# Mutations in a minibinder against aspartate kinase

The target was aspartate kinase from Calditrichota, possibly a single domain of it.

Target sequence: MKIGGLLERNGLTLYQIRSRRDQPGMAATILKFYARRQINIEYLTEAGSPQGDAVLHVCIDDDHFEEVQEFMRENPMAIKDLQIHYERHMSTIGIYGPHFREKPGIGARFCSLLGNAGINIHGISSSISSICCVIKTVHIEDARRAILSYFRLP

Starting binder sequence: NDDVRSKFRIILIVYDDEDDGKLYVFFQILGFIETPDDTIYINIDGYIRIDKDGNVDIYATVVLFISTPGEPFERIEFDFSASFKN

The predicted pose of the binder on its target:
């Protein structure tokens, strides 16, 4: 299938942020910290959980990891009702093309290519023109190869 | 205004599609707007298509995450399109 491009972003920390109780607005505290510190968000999506609550998946550059960790240590009350998990050394990889929402099964194909290559997808998002996922950086070469086995660049 | 802050990153991918003879410009705009009351995260992914006659089509998906203290995240998603004839 022909596409317009492939984009990779390496050197990211993935944060998975959930509110623990009936205080769903508390996840905003971490996001407000990113904004106040002018930290670029490289990936942002919301995923459902088995408990029915929303989980935010956020990627930032690894260069900001220690700054975020310091904020959390210095502000325990600000994050007391949050479950925060992180993974370092993550990458995003995505494909871009016209009218992806009108192409049935393209998202399933994207996921299947990575899954058949043994690559775990830690997050996925799509738009009218893109499909993007979060993977461990160690898999980026294999992911690119798997995606390009079906999707053809210009 | 000192009470409103924002930061945006823009990515462009340009390609010329030899099969349909059209130029495509894919874009991603990712950023935030912080006001005293709210933080709004914005993700806009889309493309601009220009044909040989100079006609322009624009397609995008816009996602907003609105964070108001004490409220659940509000997620708003919609598609946008526009066409301009030469």
């Amino acid at each position: 299938m022909k596409i317009g491009g492939l984009l990779e972003r390496n050197g990211l920390t993935l944060y998975q942020i959930r509110s623990r109780r009936d205080q769903p607005g508390m996840a905003a505290t971490i996001l407000k910290f990113y904004a106040r510190r002018q930290i670029n968000i490289e990936y942002l999506t919301e995923a459902g959980s088995p408990q029915g609550d929303a989980v935010l998946h956020v990627c930032i550059d690894d260069d900001h990891f220690e700054e975020v960790q310091e904020f959390m240590r210095e502000n325990p009350m600000a994050i007391k009702d949050l479950q925060i998990h992180y993974e370092r050394h993550m990458s995003t990889i995505g494909i871009y093309g016209p009218h992806f929402r009108e192409k049935p099964g393209i998202g399933a194909r994207f996921c299947s290519l990575l899954g058949n290559a043994g690559i775990n997808i830690h997050g996925i998002s799509s738009s009218i023109s893109s499909i993007c996922c979060v993977i461990k950086t160690v898999h980026i070469e294999d992911a690119r190869r798997a995606i390009l086995s079906y999707f053809r660049l210009p | 205004n000192d009470d409103v802050r924002s930061k945006f990153r823009i990515i462009l991918i340009v390609y010329d599609d030899e099969d349909d003879g059209k130029l495509y410009v894919f874009f991603q705009i990712l950023g935030f707007i912080e006001t005293p009351d709210d933080t709004i995260y914005i993700n806009i992914d889309g493309y601009i298509r220009i044909d040989k006659d100079g006609n322009v089509d624009i397609y995008a998906t816009v996602v907003l995450f609105i964070s108001t203290p004490g409220e659940p995240f509000e997620r708003i998603e919609f598609d946008f399109s526009a066409s301009f004839k030469n």

All structures and outcomes were computed rather than measured, so every statement about binding is a prediction.

## Candidate 1: Phe73 to Met

With Phe73 to Met, in a binder loop, the modelled complex seemed about as tightly bound as before. The phenylalanine had rested against the target's Ala27, Leu31 and Leu56, and methionine kept the leucine contacts. A flexible hydrophobic chain could apparently stand in for the ring on this nonpolar patch. The starting design remained the current lead.

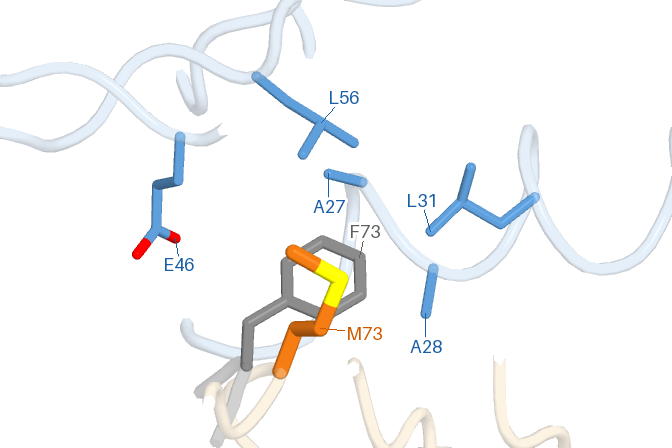
Binder Phe73 to Met, with the old side chain in gray, the new one in orange, and target residues including Ala27, Leu31 and Leu56 in blue. In every panel, a dashed line is a polar contact in that particular model; the discussion ignores those that don't recur across predictions.

## Candidate 2: Gly46 to Asp

With Gly46 to Asp, in the binder's fourth strand, the predicted affinity stayed roughly where it was. Both residues hydrogen-bonded to the target's Ser129 through their backbone, an interaction that requires no side chain. Binder Tyr47 gained a hydrogen bond to the backbone of target His99 without evident benefit, and the mutation was not kept.

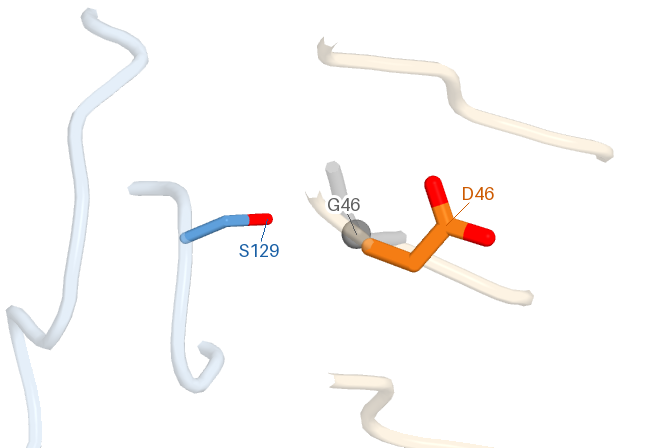
Binder Gly46 to Asp beside target Ser129.

## Candidate 3: Tyr15 to Trp

Tyr15 to Trp, in the second strand, yielded a binder predicted to grip the target more firmly than the current lead. Tyrosine had touched the target's Gly4 and Pro154. Tryptophan retained these and also reached Lys2, Ile3 and Pro98. Its broader ring system probably buried more of this surface, since glycine and proline both make good resting places for a flat aromatic face. This candidate became the current lead.

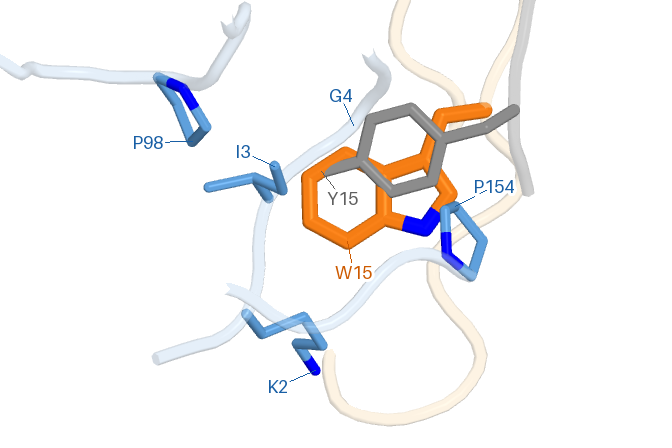
Binder Tyr15 to Trp among target Lys2, Ile3, Gly4, Pro98 and Pro154.

## Candidate 4: Ile13 to Pro

With Ile13 to Pro, in the loop between the binder's first and second strands, the modelled complex seemed more tightly bound. Isoleucine had contacted the target's Leu7 and Tyr96, whereas proline met only Tyr96. Binder Ile11 also lost target Leu7, and binder Phe26 exchanged target Gly4 for Ser129. These contacts did not explain the gain, although proline restricts the backbone and may have steadied the loop. The mutation was carried forward.

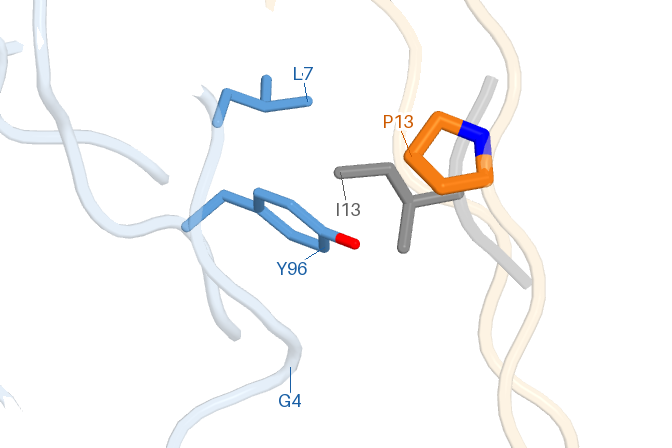
Binder Ile13 to Pro near target Gly4, Leu7 and Tyr96.

## Candidate 5: Phe26 to Val and Asp45 to Thr

With Phe26 to Val and Asp45 to Thr, in the binder's third and fourth strands, the predicted affinity fell sharply. Phe26 had lain against the target's Leu7, Tyr96, Ser129 and Ser130, while Asp45 had hydrogen-bonded to target Ser127 and Ser130. The candidate could not be placed reliably on the target, so its new contacts were unknown. Loss of the ring, the carboxylate or both could have been responsible, and neither mutation was kept.

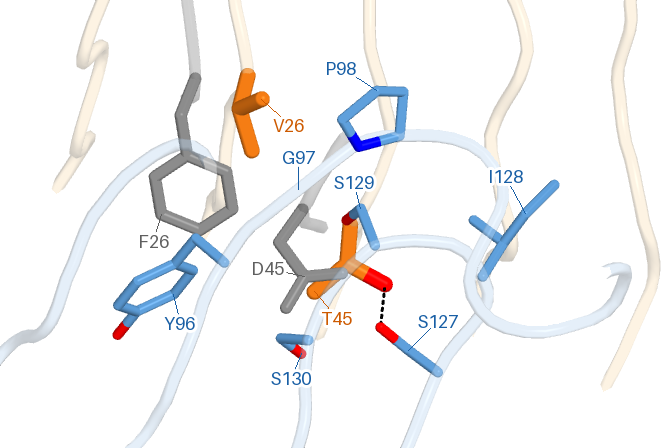
Binder Phe26 to Val and Asp45 to Thr, with target Tyr96, Ser127, Ser129 and Ser130.

## Candidate 6: Arg75 to Lys

Arg75 to Lys, in the sixth strand, yielded a binder expected to hold the target about as firmly as the current lead. Arginine had only grazed the target's Glu46, and lysine settled against it. Either residue put a positive charge near this acid, which may be why the exchange mattered little. The current lead was unchanged.

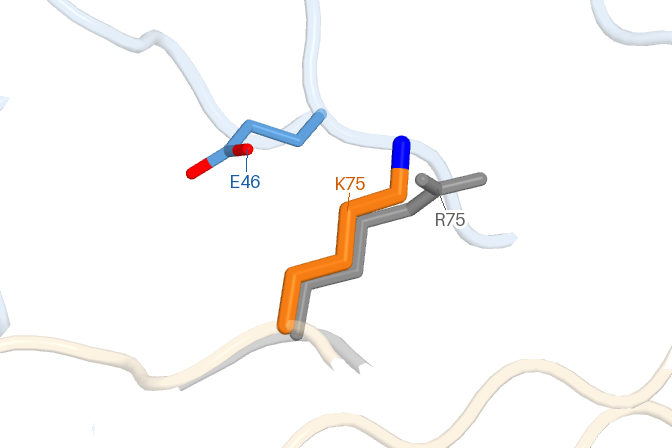
Binder Arg75 to Lys beside target Glu46.

## Candidate 7: Asp19 to Gln and Glu34 to Ala

With Asp19 to Gln in a binder loop and Glu34 to Ala in the third strand, the modelled complex seemed about as tightly bound. Asp19 had formed a salt bridge with target Lys2, and Glu34 with target Arg36. Glutamine scarcely reached Lys2, and alanine made no lasting contact.

Elsewhere, binder Phe32 met target Gln38, and binder Tyr41 hydrogen-bonded to the backbone of target Ala35. The bridges may have contributed little, or these gains may have offset their loss. Both mutations were set aside.

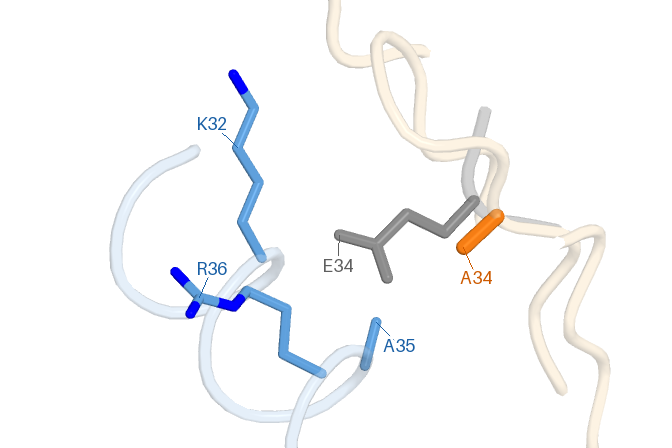
Binder Glu34 to Ala near target Lys32, Ala35 and Arg36.

## Candidate 8: Phe26 to Leu

With Phe26 to Leu, the binder's computed affinity for the target dropped steeply. No dependable bound arrangement emerged to show what replaced the ring's contacts with target Leu7, Tyr96, Ser129 and Ser130. Unlike candidate 5, this one isolated position 26. Leucine is hydrophobic but smaller and not flat, which suggested that the site depended on the size or shape of the ring. Phenylalanine was retained.

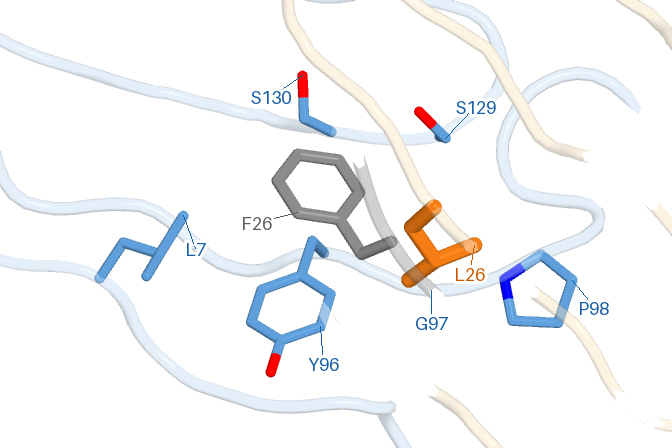
Binder Phe26 to Leu, with target Leu7, Tyr96, Ser129 and Ser130.

## Candidate 9: Asp79 to Trp

Asp79 to Trp, in the sixth strand, yielded a binder predicted to grip less firmly than the current lead. Aspartate had made a salt bridge with the target's Arg101, which tryptophan merely brushed. An aromatic ring can stack on arginine, but here the charge pair was apparently given up for almost no packing. The mutation was dropped.

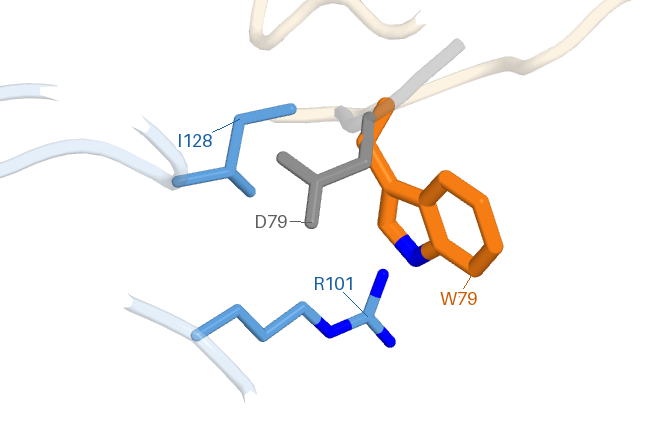
Binder Asp79 to Trp near target Arg101 and Ile128.

## Candidate 10: Ser67 to Ala and Phe73 to Val

With Ser67 to Ala in the binder's fifth strand and Phe73 to Val in the following loop, the modelled complex seemed more tightly bound. Serine had touched target Ala28, and alanine added Leu31. Phenylalanine had touched target Leu31 and Leu56, whereas valine lay against Ala27, Ala28 and Leu31. Binder Pro69 also reached target Lys32, and binder Tyr41 hydrogen-bonded to the backbone of target Ala35, although binder Phe26 lost target Ser129.

The small nonpolar side chains may have let the binder sit closer to this target helix. Neither mutation was tested alone, so the credit belonged to the pair, and both entered the current lead.

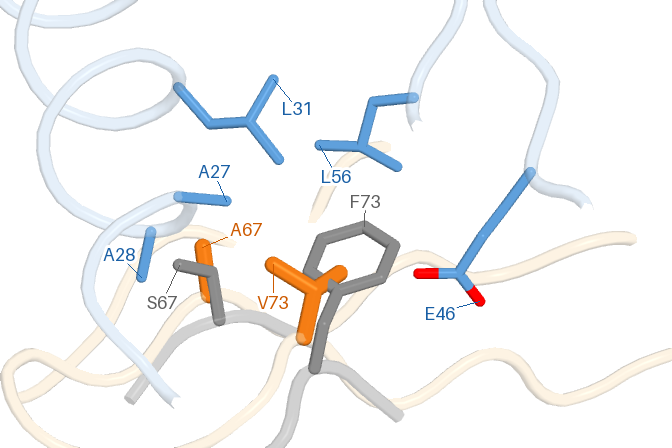
Binder Ser67 to Ala and Phe73 to Val, with target Ala27, Ala28, Leu31 and Leu56.

## Candidate 11: Phe32 to Leu and Glu77 to Gln

With Phe32 to Leu and Glu77 to Gln, in the binder's third and sixth strands, the predicted affinity hardly moved. Leucine kept phenylalanine's contact with target Ala35 and added Tyr34 and Ile41. Neutral glutamine lost the salt bridge to target Arg101, and binder Lys7 lost its hydrogen bonds to target Gln38 and Asn40. Wider packing may have balanced the missing polar interactions. Neither mutation was adopted.

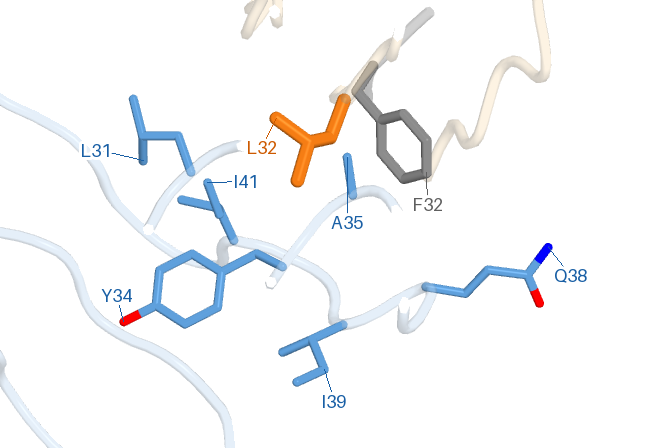
Binder Phe32 to Leu among target Tyr34, Ala35, Gln38 and Ile41.

## Candidate 12: Gly70 to Tyr

Gly70 to Tyr, in a loop, yielded a binder whose predicted grip was about as firm as that of the current lead. Like glycine, tyrosine only skimmed the target's Pro24 and Gly25, so the added ring seemed to find little surface to bury. Farther away, binder Arg5 gained contact with target Arg36, while binder Glu34 lost a salt bridge to target Lys32. Glycine stayed.

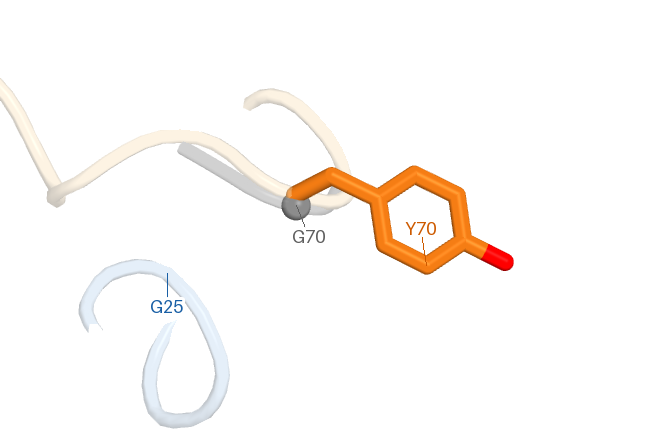
Binder Gly70 to Tyr near target Gly25.

## Candidate 13: Tyr41 to Trp and Tyr59 to Ile

With Tyr41 to Trp and Tyr59 to Ile, in the binder's fourth and fifth strands, the computed complex seemed about as tightly bound. Tyr41 had nestled against target Leu31, Ile41 and Leu44 and hydrogen-bonded to the backbones of Leu31 and Ala35. Tryptophan extended the packing to Tyr34 and Ala35 but lost the Ala35 hydrogen bond, perhaps an even trade. Isoleucine at position 59 preserved tyrosine's contact with the hydrophobic target residue Ile128. The current lead kept both tyrosines.

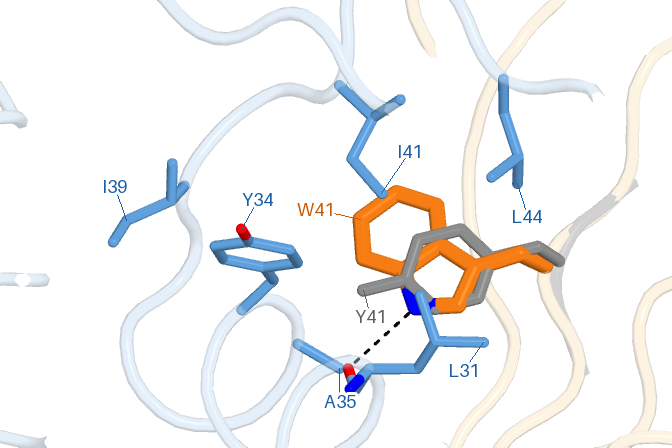
Binder Tyr41 to Trp among target Leu31, Tyr34, Ala35, Ile41 and Leu44.

## Candidate 14: Leu30 to Lys

With Leu30 to Lys, in the third strand, the binder's predicted affinity for the target rose. Leucine had simply leaned against the target's Glu42, whereas lysine hydrogen-bonded to that residue's backbone. A long side chain ending in a hydrogen-bond donor probably suited this polar spot better. Its positive charge may also have helped near the glutamate, although no salt bridge appeared. The mutation was carried forward.

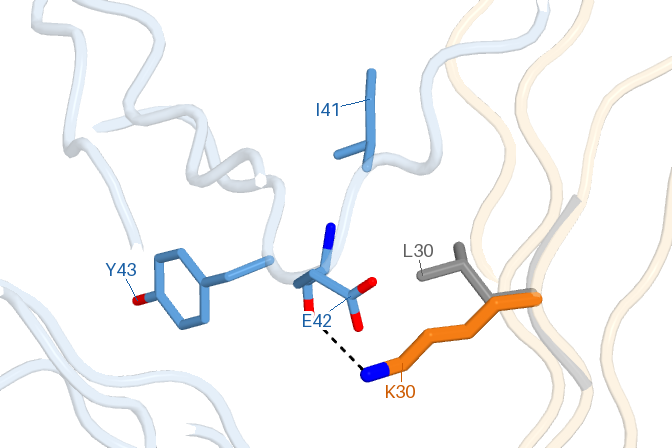
Binder Leu30 to Lys beside target Ile41, Glu42 and Tyr43.

## Candidate 15: Arg49 to Glu

Arg49 to Glu, in the fourth strand, yielded a binder expected to grip more firmly than the current lead. Both residues hydrogen-bonded to the target's His99. Histidine can donate or accept such a bond, and the carboxylate may have been its better partner.

Binder Trp15 also shifted from target Lys2 and Ile3 to Tyr96 and Gly97, and binder Phe26 regained target Ser129, so the contacts pointed to no single cause. This candidate became the current lead.

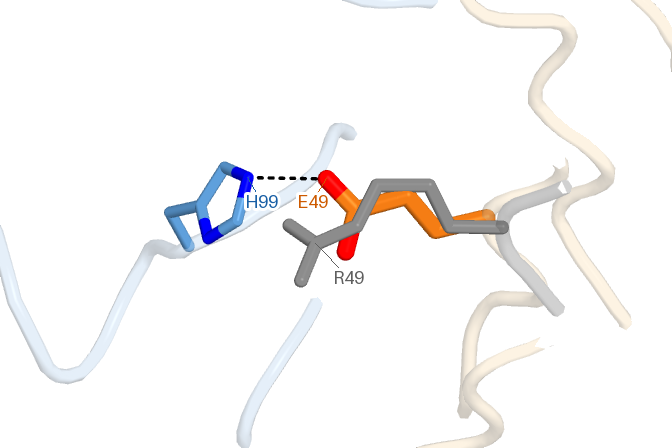
Binder Arg49 to Glu beside target His99.

## Candidate 16: Phe26 to Ile

With Phe26 to Ile in the binder, the modelled complex seemed far more loosely bound. Phenylalanine had spanned the target's Tyr96, Ser129 and Ser130, but isoleucine touched Tyr96 and Gly97 and missed the serines. Binder Trp15 also lost target Tyr96 and Gly97, and binder Tyr47 lost target Ser129. New contacts, including those of binder Asp45 with target Ser127, evidently did not compensate.

Together with the leucine and valine candidates, this suggested that branched aliphatic side chains could not fill the space occupied by the flat ring. The mutation was rejected.

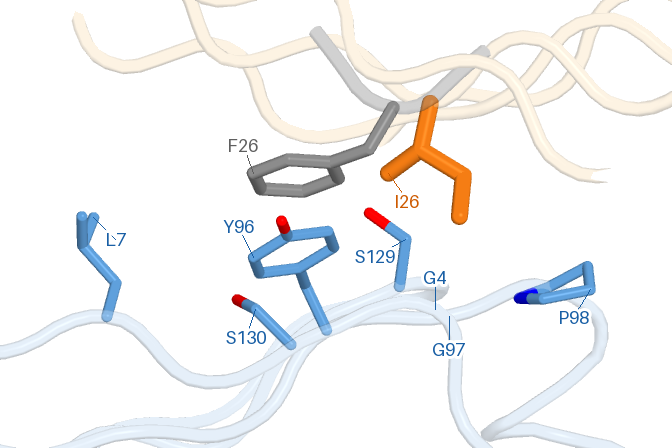
Binder Phe26 to Ile, with target Tyr96, Gly97, Ser129 and Ser130.

## Candidate 17: Trp15 to Phe and Lys52 to Glu

With Trp15 to Phe in the second strand and Lys52 to Glu in a loop, the binder's predicted affinity fell. Tryptophan had covered the target's Gly4, Tyr96, Gly97, Pro98 and Pro154. Phenylalanine reached only Gly4 and Pro154, as the original tyrosine had. Neither residue at position 52 made persistent contact with the target, so the smaller ring was the likelier cause, though an effect of the charge reversal could not be excluded. Neither mutation was kept.

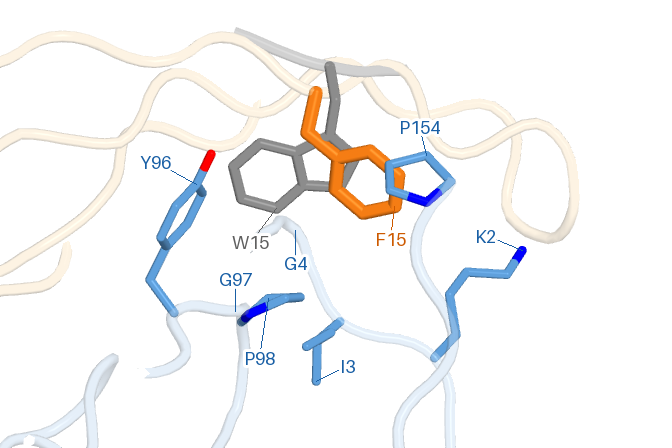
Binder Trp15 to Phe among target Gly4, Tyr96, Gly97, Pro98 and Pro154.

## Candidate 18: Val73 to Tyr

Val73 to Tyr yielded a binder predicted to hold on about as firmly as the current lead. The loop valine had contacted target Ala27, Ala28, Leu31 and Leu56. Tyrosine gave up Ala28 but reached Glu46 and hydrogen-bonded to it. Such a bond replaces bonds to water, which may be why it brought no clear gain. Valine remained in place.

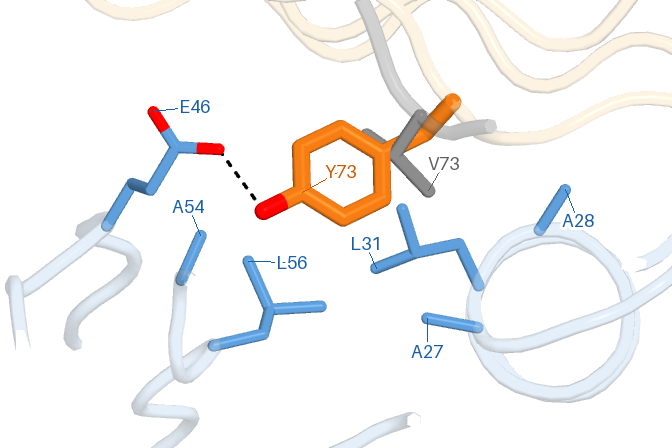
Binder Val73 to Tyr, with target Ala27, Ala28, Leu31, Glu46 and Leu56.

## Candidate 19: Pro69 to Asp and Pro72 to Ser

With Pro69 to Asp and Pro72 to Ser, in the same binder loop, the modelled complex seemed about as tightly bound. Aspartate lay against target Lys32 as proline had, without forming a salt bridge. Pro72 had rested on target Pro24, while serine made only glancing contact with Pro24 and Gly25. The proline rings appeared dispensable, but replacing them offered no advantage, and the current lead stood.

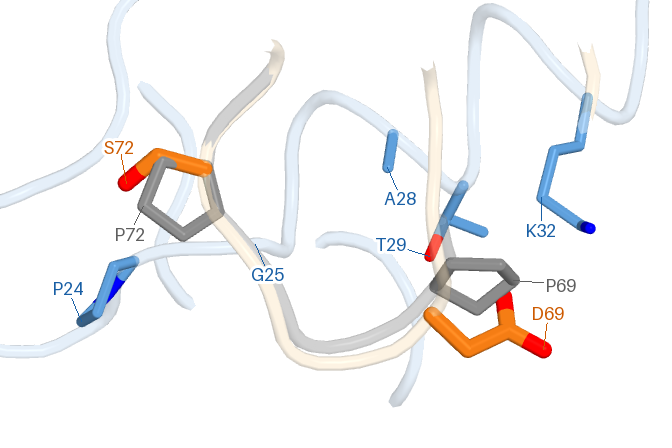
Binder Pro69 to Asp and Pro72 to Ser near target Pro24, Gly25 and Lys32.

## The final design

The best design overall was candidate 15, which carried Ile13 to Pro, Tyr15 to Trp, Leu30 to Lys, Arg49 to Glu, Ser67 to Ala and Phe73 to Val. It was predicted to bind far more strongly than the starting design, and its interface was modelled with confidence.

Final binder sequence: NDDVRSKFRIILPVWDDEDDGKLYVFFQIKGFIETPDDTIYINIDGYIEIDKDGNVDIYATVVLFIATPGEPVERIEFDFSASFKN

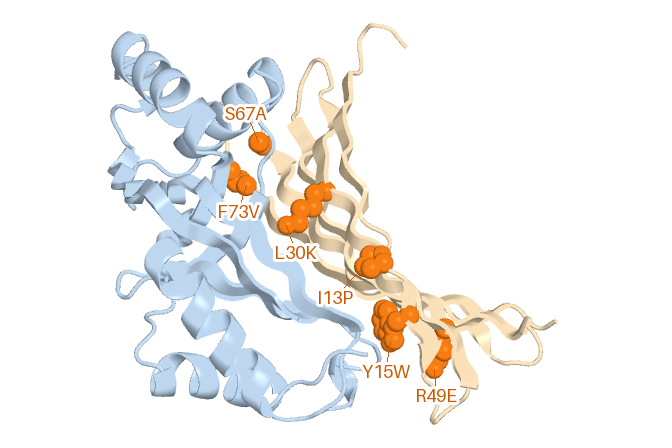
The whole final complex, with the target in pale blue, the binder in pale orange and the side chains that differ from the start as orange spheres.

## What this target wants from a binder

The predictions most clearly favored aromatic side chains facing the target surface around Tyr96. Binder position 26 called for phenylalanine, which reached across to target Ser129 and Ser130. Position 15 did best with tryptophan, which covered more surface than tyrosine or phenylalanine, and proline was preferred to isoleucine at nearby position 13.

Against the target helix bearing Ala28 and Leu31, the predictions favored the small nonpolar pair of binder Ala67 and Val73, although position 73 also accepted larger residues. Binder Tyr41 combined packing with hydrogen bonds to the backbone of this helix, and tryptophan was tolerated there alongside Ile59.

Among polar binder residues, the predictions favored Lys30 toward the backbone of target Glu42, Glu49 toward target His99, and Asp79 paired with target Arg101. The salt bridges of binder Asp19, Glu34 and Glu77 seemed more expendable in the combinations tested.

The changes to avoid, on these predictions, were above all a branched aliphatic residue at binder position 26, followed by a smaller ring at position 15 or tryptophan in place of the acid at position 79. Added bulk was favored at position 15, where it covered more of the target, but offered nothing at position 70, where it hardly reached the surface.